# Mutations in a minibinder against UPF0122 protein M2095_000922

The starting design is a 75-residue minibinder with no reliably modelled position on its target, the UPF0122 protein M2095_000922 from Erysipelotrichaceae. All structures and outcomes here are computed, not measured.

Target sequence: MRKSFDDINTYLDFYEDLLTDKQREIMNEYYREDYSLAEIAENRGISRSAVSDNIKRVTKILEDYEKKLHLLKKFQVRQTLYEKLADEHANIKEIQKKLKESEIENYE

Starting binder: MIEYTVFIKKIGNKIYAAVFDEDDEEVAFLEGESADELEEKLRKVVKVDEELESYIRDLDKKSEDVPPVEFKLTQ

Structure prediction before any mutation:
Amino acid sequence: MRKSFDDINTYLDFYEDLLTDKQREIMNEYYREDYSLAEIAENRGISRSAVSDNIKRVTKILEDYEKKLHLLKKFQVRQTLYEKLADEHANIKEIQKKLKESEIENYE
Amino acid sequence: MIEYTVFIKKIGNKIYAAVFDEDDEEVAFLEGESADELEEKLRKVVKVDEELESYIRDLDKKSEDVPPVEFKLTQ
């Protein structure tokens, strides 16, 4: 799967609290506030290449966090299981209820 | 003096520590099944003060996930 702008924002949702203040601020400026590398560099008094290097390092840290902690994966698995469980549970009980009552309001 | 930033997080029954130096470079990422295990590993990387030691020990008493808490350690 190709890393995208949205993939990094999703990692930030799960892992930003495990970044230092400087790491979090630069990532938020770039990925959430949509500042250019030049704007970030100017605001922080460092070179564009230093900003780019920092973003790359923090991106790797975020990727390593997901590789080690699996918070995004666990969230996705839980959501899939909730959907699967609800379908199985609703189908069985709902069919039985409908047969006994002749009609279910929710279908109308 | 050297300053480290240490994040402590509990997920399920495991306790994690992420350690960064003053340049925000990751020095270690540690995992323990108990406070004692995590503290032992962490002491190999940084000097753990009493505040951090007490916090980690109290995490064993919690059964739920705990948000990360940041500690600044001067060596």

Each candidate adds binder mutations to the baseline, the best design so far, and is compared with it.

## p.Phe7Asp, p.Glu22Gln and p.Glu25Lys

With no dependable starting contacts, what follows when binder strand 1 trades a ring for an acid and two loop glutamates become neutral and positive?

Prediction: The calculation disfavors this candidate. Its placement remains uncertain, so contacts cannot explain why.

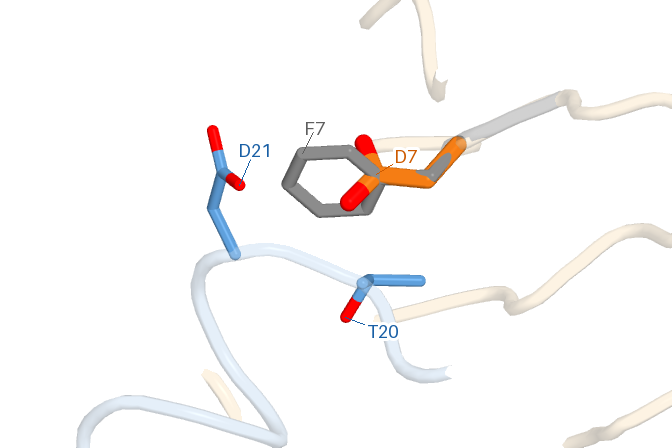
The p.Phe7Asp site near target Thr20 and Asp21, old binder overlaid on the new pose, with the old side chain gray, the new orange and target residues blue. These views use one predicted model apiece and draw its polar contacts as dashes; the text goes by what most predictions agree on, which may be fewer bonds.

## p.Ile11Val, p.Phe20Leu and p.Phe29Leu

These binder residues, on strands 1, 2 and 3 respectively, have no established partners. How do smaller, still hydrophobic side chains fare?

Prediction: They are disfavored. No trustworthy binding arrangement emerges to suggest a cause.

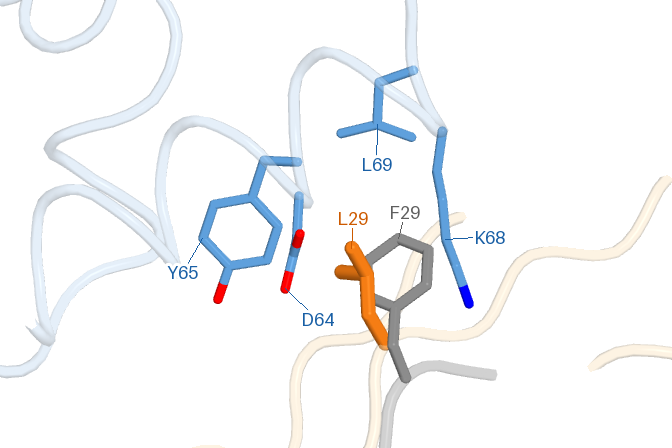
The p.Phe29Leu site with target Asp64, Tyr65, Lys68 and Leu69.

## p.Phe7Gln, p.Glu25Asn and p.Leu38Val

What if the still unplaced binder takes neutral amides in strand 1 and a loop, plus a β-branched valine in helix 1?

Prediction: The baseline is favored over this candidate. Valine generally suits helices less than leucine does, but there are no reliable contacts to interpret.

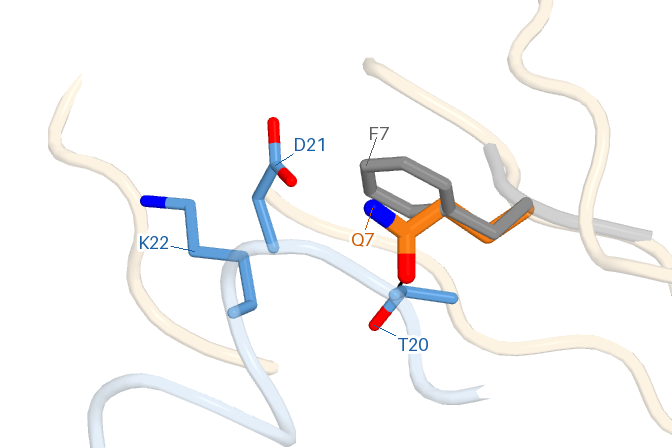
The p.Phe7Gln site near target Thr20, Asp21 and Lys22, old binder overlaid on the new pose.

## p.Ile11Leu, p.Phe20Asn and p.Phe29Glu

Binder strand 1 exchanges isoleucine for its isomer, while rings on strands 2 and 3 give way to an amide and an acid. None has defined contacts beforehand. What results?

Prediction: This combination is disfavored by the calculation. Losing hydrophobic surface may matter, though the binder's position is still unresolved.

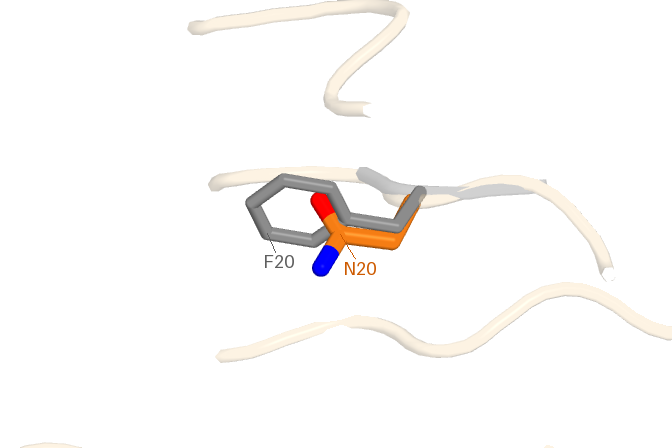
The p.Phe20Asn site, old binder overlaid on the new pose, with no target residue close enough to draw.

## p.Tyr16Ile, p.Asp24Asn and p.Glu25Asn

How does the binder respond when its strand 2 tyrosine becomes aliphatic and two loop acids lose their charge, all at sites without known partners?

Prediction: The calculation favors the baseline. The candidate finds no convincing placement, leaving the reason open.

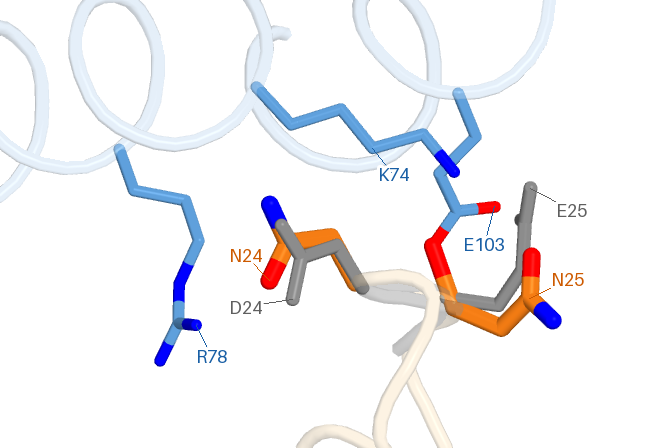
The p.Asp24Asn and p.Glu25Asn sites near target Lys74, Arg78 and Glu103, old binder overlaid on the new pose.

## p.Ile2Glu, p.Tyr16Met and p.Val66Ser

Two hydrophobic binder loop residues turn polar, and the strand 2 tyrosine becomes methionine. With no prior contacts to consult, what would you expect?

Prediction: The modelled interface improves greatly, and this candidate becomes the baseline. The binder now has a defined position, with its Met16 against target Leu69, while its Glu2 and Ser66 make no consistent target contact. Flexible methionine may fit the leucine better than tyrosine or the branched isoleucine tried earlier, but the three mutations share the credit.

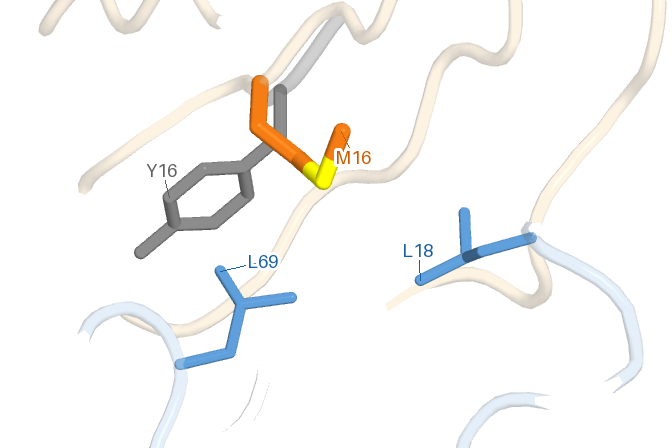
The p.Tyr16Met site with target Leu18 and Leu69.

## p.Phe7Tyr, p.Gly12His and p.Glu31Val

Binder Phe7 lies along the target loop from Asp17 to Thr20. The binder's loop Gly12 has no lasting partner, and its strand 3 Glu31 grazes target Lys68 and Leu69. What do these replacements do?

Prediction: The modelled interface deteriorates sharply. The binder loses its defined position. An added hydroxyl at the interface or lost glycine flexibility could be responsible, but neither is isolated.

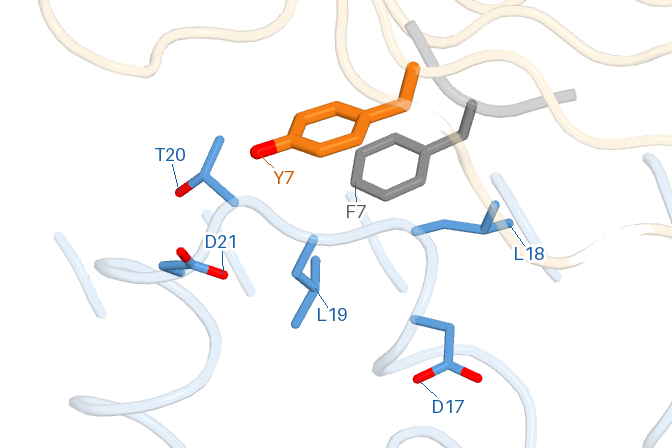
The p.Phe7Tyr site with target Asp17 through Asp21.

## p.Asn13Ser, p.Asp24His and p.Pro68Met

Among these binder loop residues, Asn13 lacks a steady partner, Asp24 hydrogen-bonds to target Thr20 and, through a backbone interaction, Gln23, and Pro68 rests on target Asp17 and Leu18. How does the candidate compare?

Prediction: It is strongly disfavored. The binder sits differently, with its His24 disengaged and its Met68 against target Phe14, Tyr15 and Leu71. The new packing apparently cannot make up for the lost contacts.

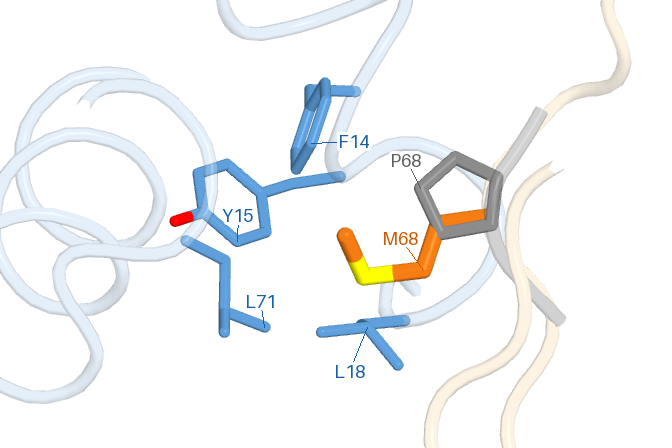
The p.Pro68Met site near target Phe14, Tyr15, Leu18 and Leu71, old binder overlaid on the new pose.

## p.Lys9Arg, p.Asn13Arg and p.Phe29Ile

Binder Lys9, on strand 1, touches target Leu71, and binder Asn13 has no regular partner. Binder Phe29 covers target Tyr65, Lys68 and Leu69. What do two arginines and a smaller hydrophobe bring?

Prediction: The calculation favors this candidate, and all three mutations carry forward. Binder Arg9 lies against target Leu18 and Leu69, binder Arg13 brushes target Asn106, and binder Ile29 meets target Ile61, Tyr65 and Lys68.

Elsewhere, binder Lys14 gains a hydrogen bond to the backbone of target Lys68, and binder Met16 adds packing against target Tyr65 and Lys68. Binder Asp24 stops packing against target Gln23, while binder Glu70 no longer sits near the like-charged target Asp21. A snugger fit along the target helix and less repulsion plausibly explain the gain.

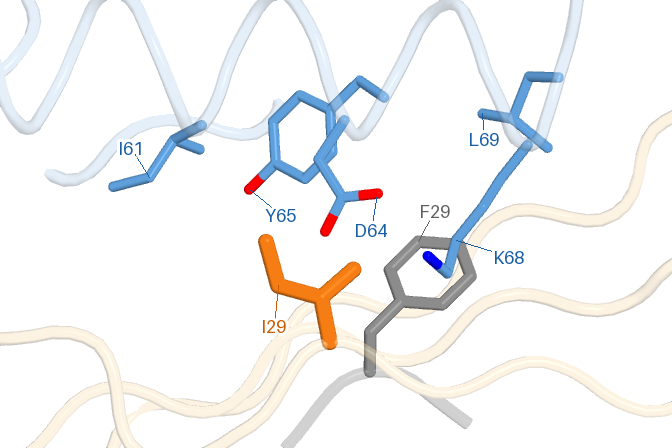
The p.Phe29Ile site with target Ile61, Asp64, Tyr65, Lys68 and Leu69.

## p.Phe7Gln, p.Arg9Lys and p.Ile29Phe

Binder Phe7 covers target Leu18 through Thr20, binder Arg9 spans target Leu18 and Leu69, and binder Ile29 rests on the target helix around Tyr65. What happens with an amide and two reversions?

Prediction: The modelled interface deteriorates. The binder shifts and gains polar contacts: its Gln7 hydrogen-bonds to the target Leu19 backbone, its Glu26 to target Tyr65, and its Lys9 forms a salt bridge with target Asp17. However, binder Ile11 leaves target Leu69, binder Met16 leaves target Tyr65, and binder Lys14 loses its hydrogen bond. Polar groups must shed water to pair, so the new bonds may not repay these losses.

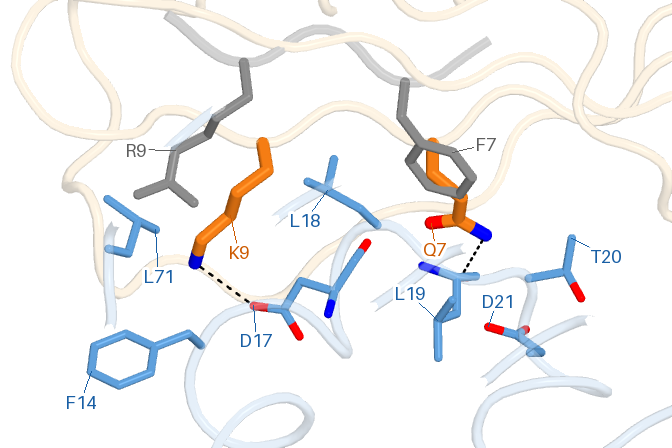
The p.Phe7Gln and p.Arg9Lys sites with target Phe14, Asp17 through Asp21, and Leu71.

## p.Asp24Glu, p.Leu30Phe and p.Glu33Ala

Binder Asp24 engages target Thr20, Lys22 and Gln23. The binder's strand 3 Leu30 and loop Glu33 only skim target Lys68 and Asn106, respectively. How do a longer acid, a ring and an alanine fare?

Prediction: The calculation heavily disfavors them. No dependable placement survives. Glutamate keeps the charge but may overshoot target Thr20, although the other mutations could also contribute.

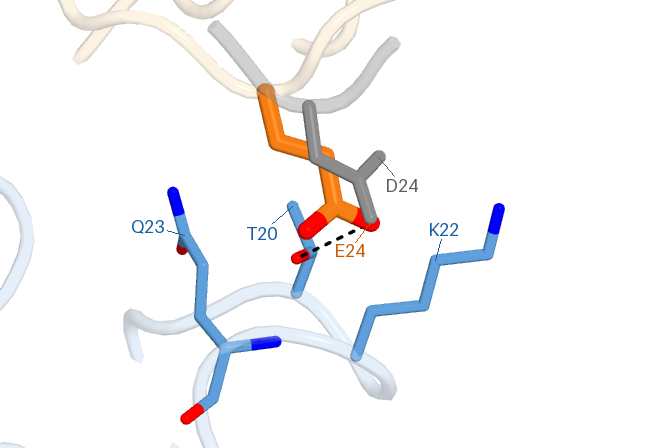
The p.Asp24Glu site with target Thr20, Lys22 and Gln23.

## p.Lys14Leu, p.Asp24Gly and p.Ile29Phe

Binder Lys14, on strand 2, hydrogen-bonds to the target Lys68 backbone, and binder Asp24 to target Thr20. Binder Ile29 contacts target Ile61, Tyr65 and Lys68. What follows from replacing all three?

Prediction: The modelled interface deteriorates greatly. Placement becomes uncertain, perhaps because neither leucine nor glycine can form side-chain hydrogen bonds.

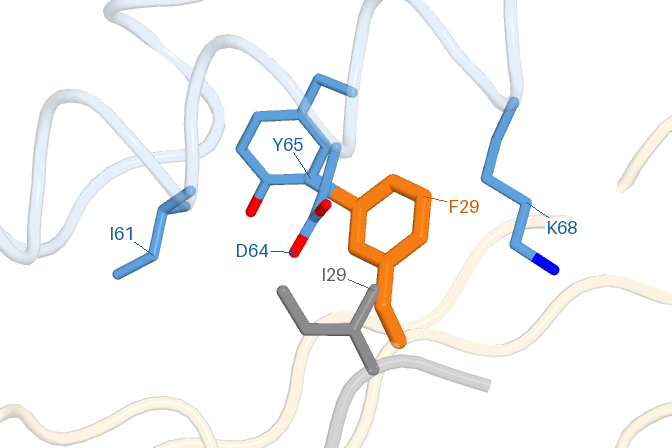
The p.Ile29Phe site with target Ile61, Asp64, Tyr65 and Lys68.

## p.Arg9Phe, p.Glu25Tyr and p.Glu33Asp

Binder Arg9 touches target Leu18 and Leu69, binder Glu25 forms a salt bridge with target Arg57, and binder Glu33 grazes target Asn106. What do two rings and a shorter acid change?

Prediction: This candidate is disfavored. Binder Phe9 keeps both leucine contacts, binder Tyr25 leans on target Arg57 without pairing charges, and binder Asp33 has no steady partner. Binder Asp24 regains packing with target Gln23, but binder Ile11, Lys14 and Met16 each lose a contact. Those losses and the missing salt bridge probably outweigh the new packing.

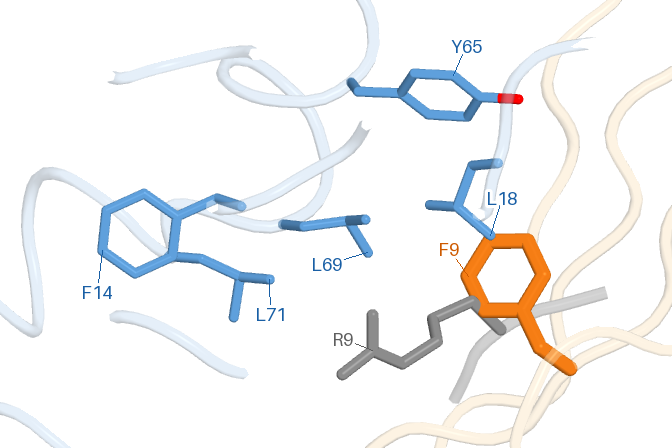
The p.Arg9Phe site with target Phe14, Leu18, Tyr65, Leu69 and Leu71.

## p.Arg13His, p.Ala18Asn and p.Asp24Gln

Binder Arg13 just reaches target Asn106, binder Ala18 on strand 2 sits against target Tyr65, and binder Asp24 bonds to target Thr20. How are three polar replacements received?

Prediction: The baseline is favored by a wide margin. The candidate cannot be placed reliably. Asparagine may crowd the tyrosine, and glutamine lacks aspartate's charge and short reach.

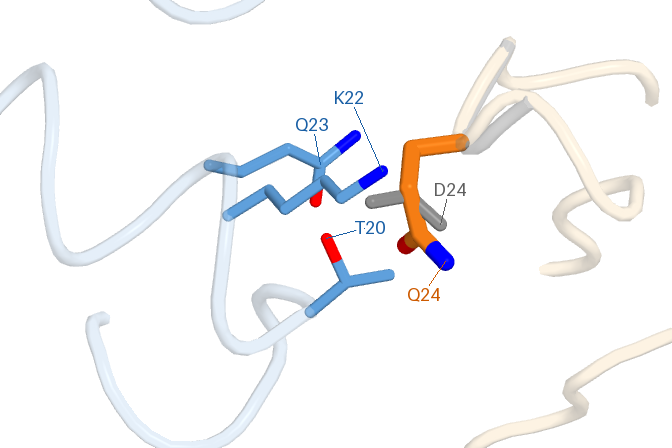
The p.Asp24Gln site near target Thr20, Lys22 and Gln23, candidate overlaid on the baseline's pose.

## p.Met16Trp, p.Asp24Leu and p.Glu26Tyr

Binder Met16 nestles against target Tyr65, Lys68 and Leu69, and binder Asp24 bonds to target Thr20. The binder's loop Glu26 lies near the like-charged target Asp64. What do more hydrophobic side chains do here?

Prediction: The modelled interface deteriorates severely. No clear binding position remains. Tryptophan's bulk and the lost aspartate may overwhelm any relief from repulsion.

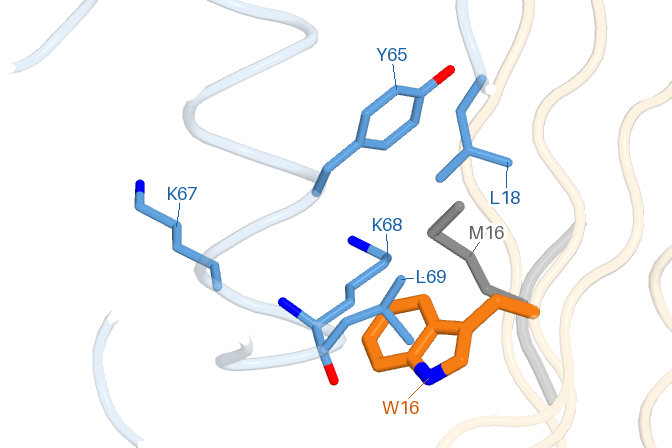
The p.Met16Trp site near target Leu18, Tyr65, Lys67, Lys68 and Leu69, candidate overlaid on the baseline's pose.

## p.Phe7Val, p.Met16Ile and p.Ala18Leu

Binder Phe7 covers target Leu18 through Thr20, while binder Met16 and Ala18 both touch target Tyr65. What if all three stay hydrophobic but change shape?

Prediction: The calculation strongly disfavors the set. The binder's position is again unresolved, suggesting that this surface needs matching shapes as well as hydrophobicity.

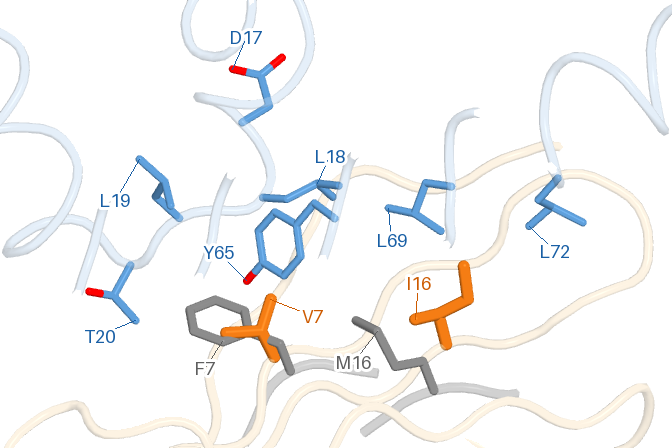
The p.Met16Ile and p.Phe7Val sites with target Asp17 through Thr20, Tyr65, Leu69 and Leu72.

## What this target asks of a binder

The best design combines p.Ile2Glu, p.Tyr16Met and p.Val66Ser with p.Lys9Arg, p.Asn13Arg and p.Phe29Ile. It is strongly favored over the start, and its interface is confidently modelled.

Final binder: MEEYTVFIRKIGRKIMAAVFDEDDEEVAILEGESADELEEKLRKVVKVDEELESYIRDLDKKSEDSPPVEFKLTQ

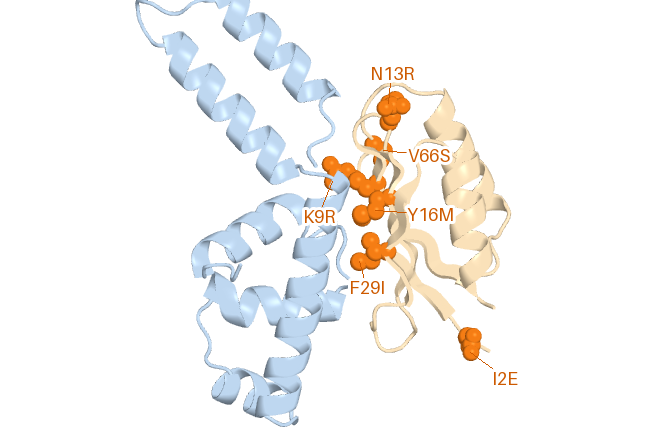
The whole final complex, target pale blue and binder pale orange, with side chains that differ from the start as orange spheres.

The predictions favor binder strands that cover the target's Leu18 loop and its helical surface from Ile61 to Leu71. On the binder, that means aromatic Phe7 and Phe20 around target Thr20, long Arg9 and aliphatic Ile11 against the target leucines, and flexible Met16, small Ala18 and branched Ile29 around target Tyr65. They also favor specific polar partners: binder Lys14 for the target Lys68 backbone, binder Glu25 for target Arg57, and the short acid of binder Asp24 for target Thr20.

They disfavor candidates that replace binder Phe7 or Asp24, enlarge binder Ala18, put a ring or β-branch at binder position 16, or trade packing on the target helix for new polar bonds. Because every candidate changes several residues at once, these preferences for individual positions remain inferences.